# Nanobody design against a Streptomyces RelE/ParE family toxin

The target is a type II toxin-antitoxin system RelE/ParE family toxin from Streptomyces.

Target sequence: MTGWEFEYDGHALASWSALPAEQRLHLDGIAARLVAAAEVKYPDDPEYGDPGVSALLQVAETPWVVSYQLHRPRRRVYIVQILGPSA

Starting nanobody, numbered sequentially along the chain: DVQLQASGGGSVQAGGSLRLSCVASQNISNFILMGWYRQVPGSQRERVALIFDDLLIYAGSVEGRFTISRDNAKNSIYLQMNNLKPEDSAVYYCRARGVHAYWGQGTQVTVSS

Folding the sequences together gives this model.
């Protein structure tokens, strides 16, 4: 069984890969906190009839705005967009 | 890379106690979430107890009976399990999350009536 994890998906992965190491570490810290919070909040599978997939959500932690989606059946936080200063 | 080594499992009569230990190969102050899960064959791993920042979180079925703690000097977390019941029988896994997440090898707990 797989526990909660995060993944950079699509465009966000490309954006993250192009950043300097220090900025990648900062974003990984944000993502780790998002997935840790999800692990605490959602210990169980979604109820019958609930797909358990969130709307697109955002968190702001200067200088970043991170867009993400929670997928409870897969126990994943998908990071789908990263906005911030260019390096 | 982080390694987690769980120990302290065993067989005990109902009403008894056990203390599980999990030793990390690096400084546990680097983790934002640590704790214990358990699994019986044929089921998903279930959350037992977590440390999230300074917050201690317990499954309802173990609250009041189990206590999670940590010792940063020994790079260890512990699960004190009191008043054990047969339904507590499972393989217990420690988990730690910083940027990456890790599972330890399990330790078997068997509680007999």
């Amino acid at each position: 069984m797989t526990g909660w994890e995060f993944e950079y998906d699509g465009h966000a992965l490309a954006s993250w890969s192009a950043l300097p190491a220090e900025q990648r570490l900062h974003l990984d810290g944000i993502a780790a906190r998002l997935v840790a919070a999800a692990e605490v909040k959602y210990p169980d599978d979604p109820e019958y009839g609930d797909p358990g997939v969130s709307a697109l959500l955002q968190v702001a932690e200067t200088p970043w705005v991170v867009s993400y989606q929670l997928h409870r059946p897969r126990r994943r936080v998908y990071i789908v967009q990263i906005l911030g200063p260019s390096a | 890379d982080v390694q987690l080594q769980a120990s302290g499992g065993g067989s005990v009569q109902a009403g008894g106690s056990l203390r599980l230990s999990c030793v990390a190969s690096q400084n546990i102050s680097n983790f934002i979430l640590m704790g214990w899960y358990r699994q019986v064959p044929g089921s998903q791993r279930e959350r037992v107890a977590l440390i999230f920042d300074d917050l201690l979180i317990y499954a309802g079925s173990v609250e009041g009976r189990f206590t999670i703690s940590r010792d940063n000097a020994k790079n260890s977390i512990y699960l004190q399990m009191n008043n054990l019941k047969p339904e507590d029988s499972a393989v217990y896994y420690c988990r730690a999350r910083g940027v990456h997440a890790y599972w330890g090898q399990g330790t078997q707990v068997t509680v007999s009536s």

All structures and binding effects here are computed predictions, which only experiments could confirm.

## 1. L33→V

L33, in the nanobody's CDR1, packs against A36 and E39 on a target helix. With valine there, predicted affinity is lower. V33 only grazes those residues, and the binder's R95 and R97 lose packing against target E39 and E5, respectively. The shorter side chain probably cannot reach the helix well. The starting design remains the template, the best design so far.

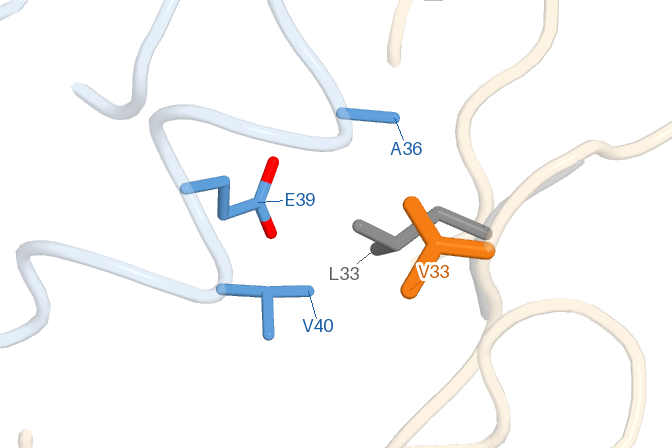
L33→V beside target A36, E39 and V40, with the old side chain gray, the new one orange and target residues blue. Only one of the repeated predictions is pictured each time, with dashes for its possible hydrogen bonds; only those that persist from model to model count as bonds in the text.

## 2. F52→V/R97→M

F52 in CDR2 covers target A36, A37 and V40. R97 in CDR3 forms salt bridges with target E5 and E39, hydrogen-bonds to the W4 backbone and packs against E5, V35 and A36. The predicted effect is strongly negative, and the candidate has no reliable binding pose. Losing either the aromatic surface or the positive charge could be responsible.

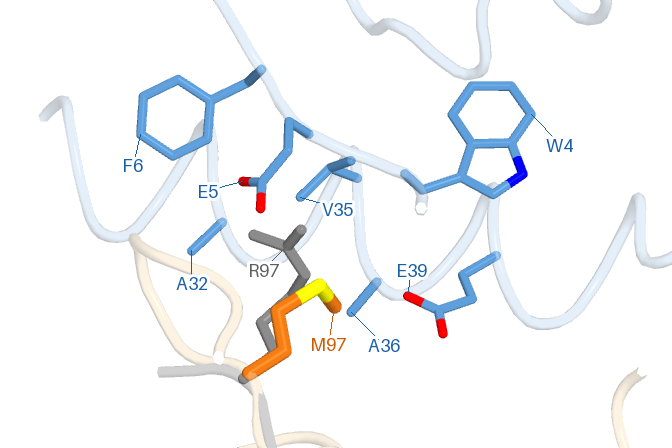
R97→M overlaid on the template's pose, near target W4, E5 and E39.

## 3. G98→L

G98 in CDR3 makes only marginal contact with target A32. Leucine is predicted to boost binding, and this candidate becomes the template. L98 is just as peripheral, but the binder's H100 now hydrogen-bonds to target E5 and packs against E5 and F6, while R97 gives up packing on E5 and A36. The benefit may be indirect, with the loss of a flexible glycine settling the loop into a more useful shape.

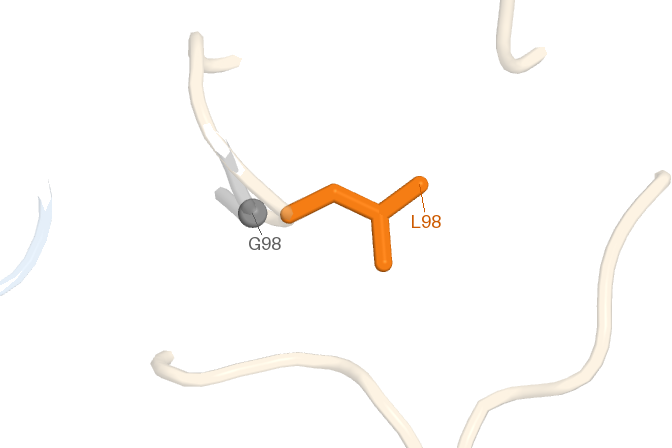
G98→L, with no target residue near enough to draw.

## 4. L98→N

This change puts a polar amide at the same CDR3 position, where leucine skims target A32. The candidate scores below the template. N98 still hardly meets the target. The binder's R97 regains packing on target A36 but loses its salt bridge to E39, and H100 loses its hold on E5. Position 98 again seems to act through its neighbors, and leucine stays.

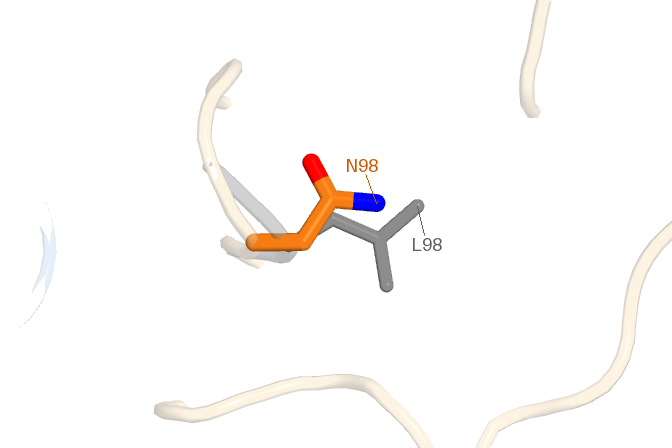
L98→N, with no target residue in drawing range.

## 5. L98→I/V99→L

In CDR3, L98 brushes target A32 and V99 rests against target F6 and D28. The pair of changes is computed to be strongly unfavorable. I98 remains marginal, L99 keeps D28 but loses F6, and the binder's R97 picks up target A36. Leucine's shape may fit poorly beside F6, though these modest shifts do not fully explain so large a drop or separate the two changes.

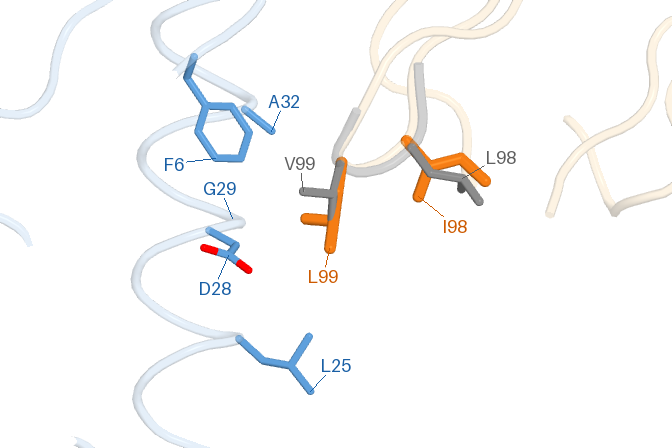
L98→I/V99→L, with target F6, D28 and A32 among the residues shown.

## 6. I32→Y/R95→S/R97→D

I32 in CDR1 packs against target A32, R33 and A36. In CDR3, R95 and R97 both pair with target E39 and hydrogen-bond to the W4 backbone, and R97 also pairs with E5. Predicted affinity is far lower, with no dependable pose. Removing both arginines and placing an aspartate near the target's glutamates probably turns attraction into repulsion. The bulky tyrosine may also contribute.

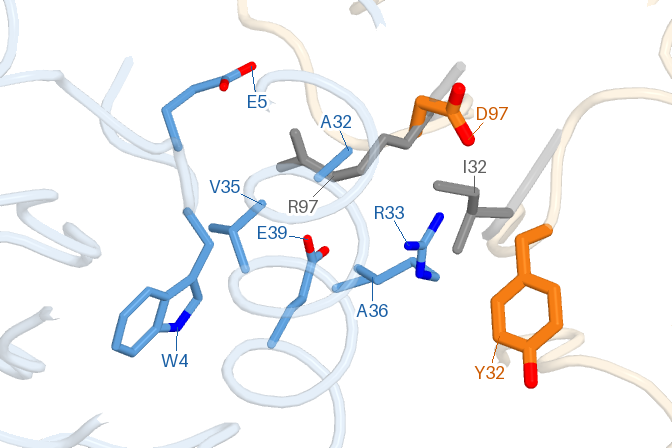
R97→D and I32→Y overlaid on the template's pose, near target E5, A32, A36 and E39.

## 7. L33→H/H100→N

The binder's L33 lies against target A36 and E39, while H100 hydrogen-bonds to target E5 and packs against E5 and F6. These changes are predicted to diminish binding sharply, and the complex cannot be modelled with confidence. A polar ring may suit the helix face poorly, and asparagine offers less packing surface than histidine, but neither effect is isolated.

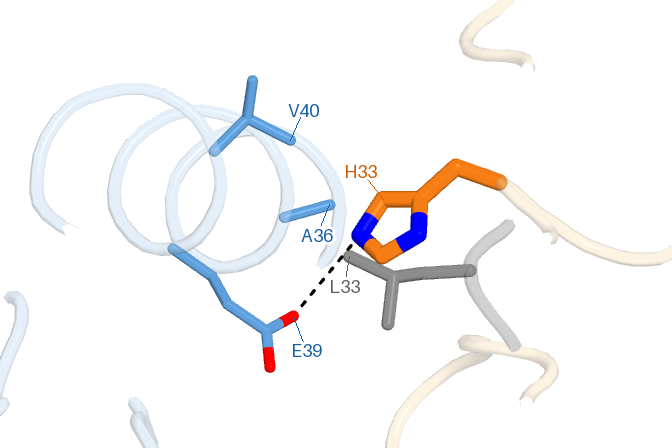
L33→H beside target A36, E39 and V40.

## 8. D53→E

D53 in CDR2 has no persistent contact with the target. Predicted affinity is essentially unchanged with glutamate. E53 also stays clear of the target, so a longer side chain of the same charge appears to matter little. The template keeps D53.

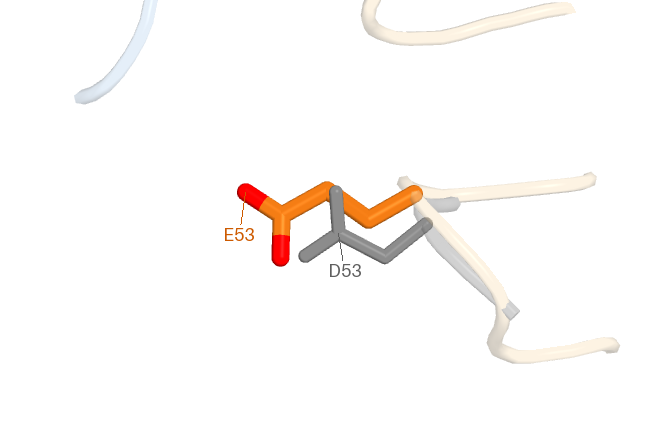
D53→E, with no target residue close enough to show.

## 9. I32→T/F52→M/R95→S

The binder's I32 and F52 cover the target helix around A32, A36 and V40. R95 packs against target G3 and E39, pairs with E39 and hydrogen-bonds to the W4 backbone. The candidate scores far below the template and has no well-defined pose. It likely weakens nonpolar packing and charge pairing together, so no single change can be blamed.

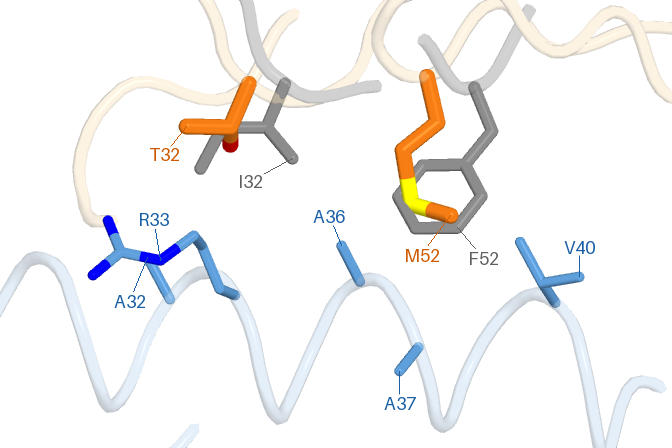
F52→M and I32→T near target A32, R33, A36, A37 and V40.

## 10. L33→N/F52→L/I57→V

Binder residues L33, F52 and I57 form a hydrophobic patch over target A36, A37, E39 and V40, with I57 of CDR2 resting on V40. The combination is computed to be highly unfavorable, and no trustworthy pose emerges. Each replacement is smaller or more polar. The target's short alanine and valine side chains probably cannot fill the space left behind.

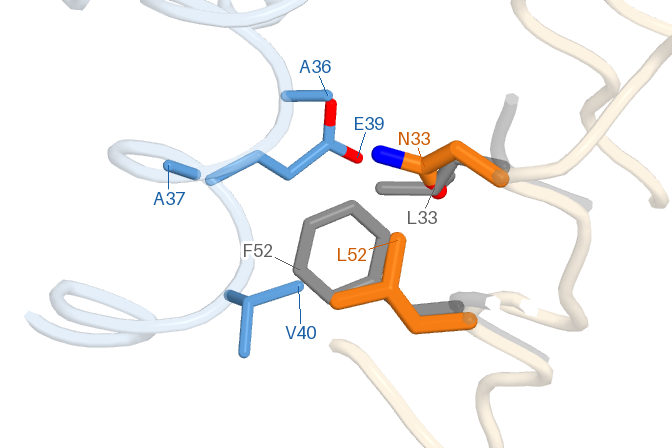
F52→L and L33→N overlaid on the template's pose, beside target A36, A37, E39 and V40.

## 11. I32→Y/F52→W

The binder's I32 and F52 both touch target A36, with I32 extending toward A32 and R33, and F52 toward A37 and V40. With larger aromatic residues at both sites, predicted affinity is much lower and the pose is unresolved. One or both rings may crowd the helix, which suggests that fit matters more here than added hydrophobic bulk.

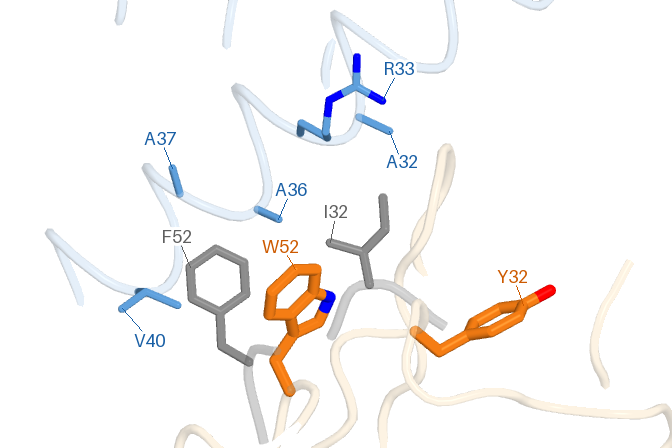
F52→W and I32→Y overlaid on the template's pose, along target A32, R33, A36, A37 and V40.

## 12. I32→S/L33→I/L98→K

In CDR1, I32 packs against target A32, R33 and A36, and L33 against A36 and E39. L98 in CDR3 only skirts target A32. The predicted effect is strongly negative. S32 retains just a faint contact with A36, whereas I33 and K98 contact much what their predecessors did. The binder's F52 loses target A37 and R45 loses M1, although R47 gains a hydrogen bond to the E39 backbone. Lost packing at position 32 is the likeliest cause, but it is not tested alone.

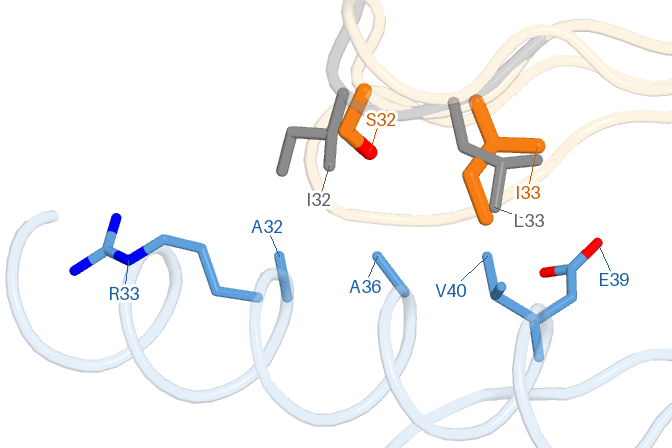
L33→I and I32→S near target A32, R33, A36, E39 and V40.

## 13. A101→V

A101 in CDR3 hydrogen-bonds through its backbone to target E5. Valine is predicted to diminish binding. V101 makes no lasting target contact. The binder also loses the hydrogen bonds from Q44 to target R75 and from R95 to the W4 backbone, along with R45's packing on M1, while L33 gains target V40. The branched side chain may push the loop away from the target's N-terminal strand. Alanine stays.

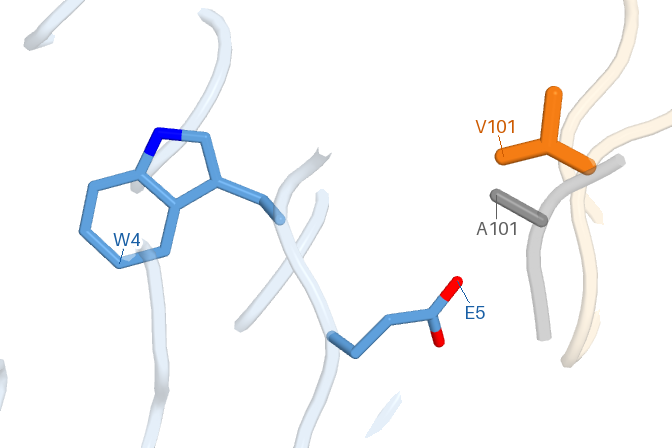
A101→V beside target W4 and E5.

## 14. M34→L/D53→E/L98→R

Neither M34 in CDR1 nor D53 in CDR2 holds a steady target contact, and L98 in CDR3 only grazes target A32. Predicted affinity is higher, so all three changes enter the template. The contacts do not explain the gain: the new residues are equally peripheral, and the binder's R45 loses target M1. D53→E was neutral alone, which points tentatively to the other changes. L34 might improve internal packing, or R98 might complement the acidic target surface nearby.

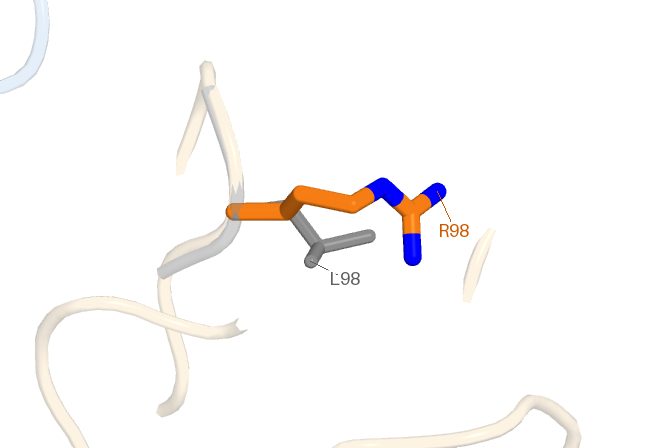
L98→R, with no target residue within drawing distance.

## 15. L55→N/V99→I

L55 in CDR2 has no stable contact with the target, and V99 in CDR3 packs against target F6 in this template. The candidate scores above the template and replaces it. N55 stays off the interface, while I99 touches both F6 and D28. Isoleucine keeps valine's branching near the backbone and adds reach, which may improve the fit. Valine has also reached D28 in earlier models, however, and N55 could share the credit.

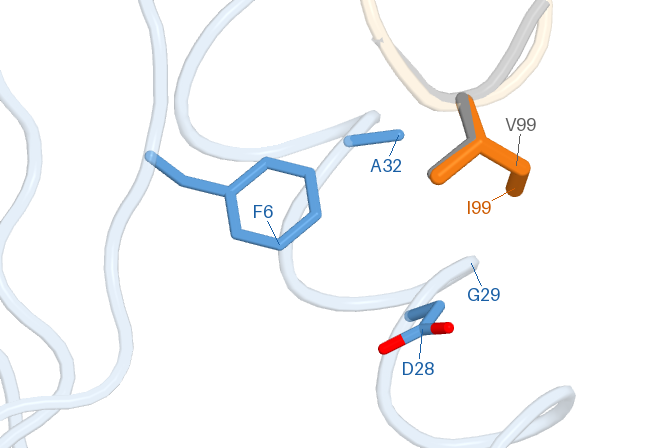
V99→I among target F6, D28, G29 and A32.

## 16. R98→G/I99→V/H100→N

Along CDR3, R98 brushes target A32, I99 packs against F6 and D28, and H100 engages E5 and F6. The changes are computed to be strongly unfavorable. G98 and V99 keep similar contacts, but N100 no longer holds the target. The binder's A101 loses its backbone bond to E5, L33 loses A36, and R95 loses packing on E39, while R97 gains A36. Removing the histidine and restoring a flexible glycine may together loosen the loop.

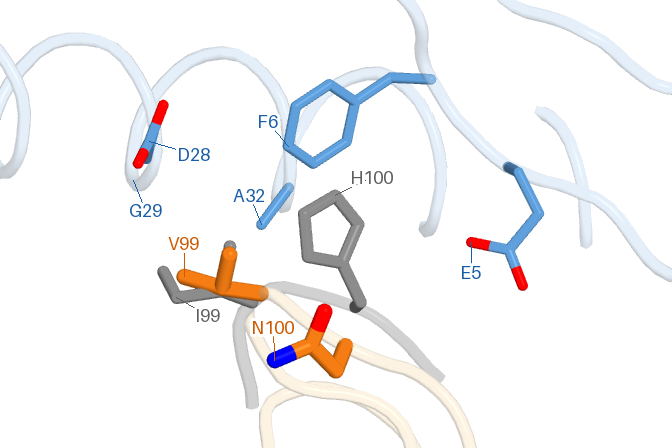
I99→V and H100→N near target E5, F6 and D28.

## 17. R97→I/H100→L

The binder's R97 pairs with target E5 and E39, hydrogen-bonds to the W4 backbone and packs against V35. H100 hydrogen-bonds to E5 and packs against E5 and F6. Predicted affinity is far lower, and no credible pose is found. Aliphatic side chains cannot supply these salt bridges or hydrogen bonds, probably leaving the target's glutamates short of partners. The template stands.

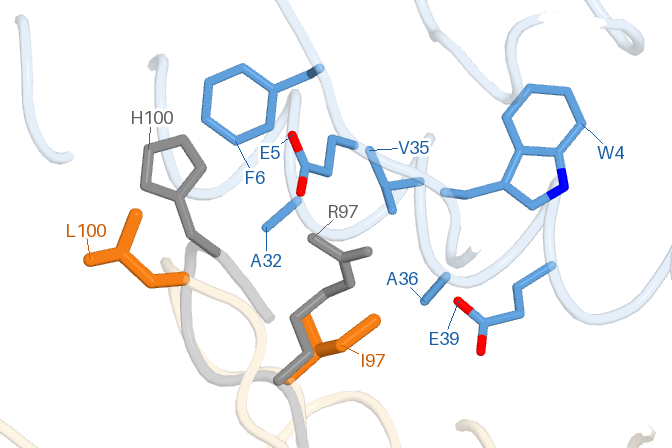
R97→I and H100→L, with target W4, E5, F6 and E39 among the residues drawn.

## What the predictions favor

The best design is candidate 15, which carries M34→L/D53→E/L55→N/G98→R/V99→I relative to the start. Its predicted affinity is far higher than the starting nanobody's, and its interface is modelled with confidence.

Final sequence: DVQLQASGGGSVQAGGSLRLSCVASQNISNFILLGWYRQVPGSQRERVALIFEDNLIYAGSVEGRFTISRDNAKNSIYLQMNNLKPEDSAVYYCRARRIHAYWGQGTQVTVSS

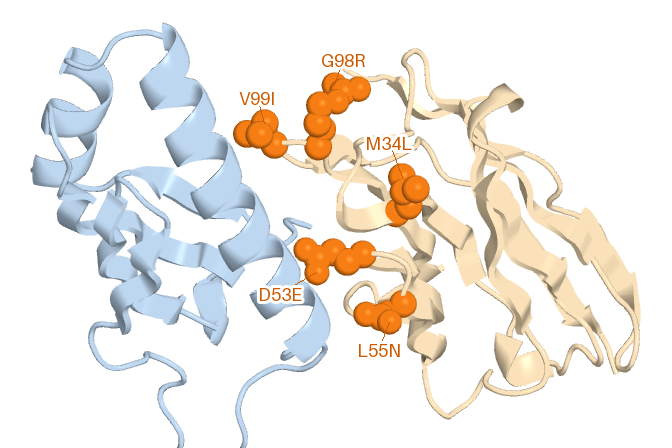
The final complex, with the target pale blue, the binder pale orange and side chains that differ from the start as orange spheres.

Against the target helix from A32 to V40, the predictions favor closely fitted hydrophobic side chains: the binder's I32, L33, F52 and I57. Target E5, E39 and the W4 backbone call for positive charge and hydrogen-bond donors, supplied by R95, R97 and H100. Isoleucine at binder position 99 suits target F6 and D28, and a small residue at 101 appears to preserve the backbone bond to E5.

The nanobody framework completes the modelled interface. Y37 hydrogen-bonds to target E39, Q44 to R75 and R47 to the V40 backbone, while Q39 and R45 pack against M1. None of these binder residues is varied. Peripheral position 98 also matters, with leucine favored over glycine or asparagine, and arginine present in the best design.

The predictions argue against shortening L33, putting valine at 101, replacing the paired arginines or H100, and making the hydrophobic patch smaller, more polar or much bulkier. Only the first two rest on single changes; the rest are inferred from combinations.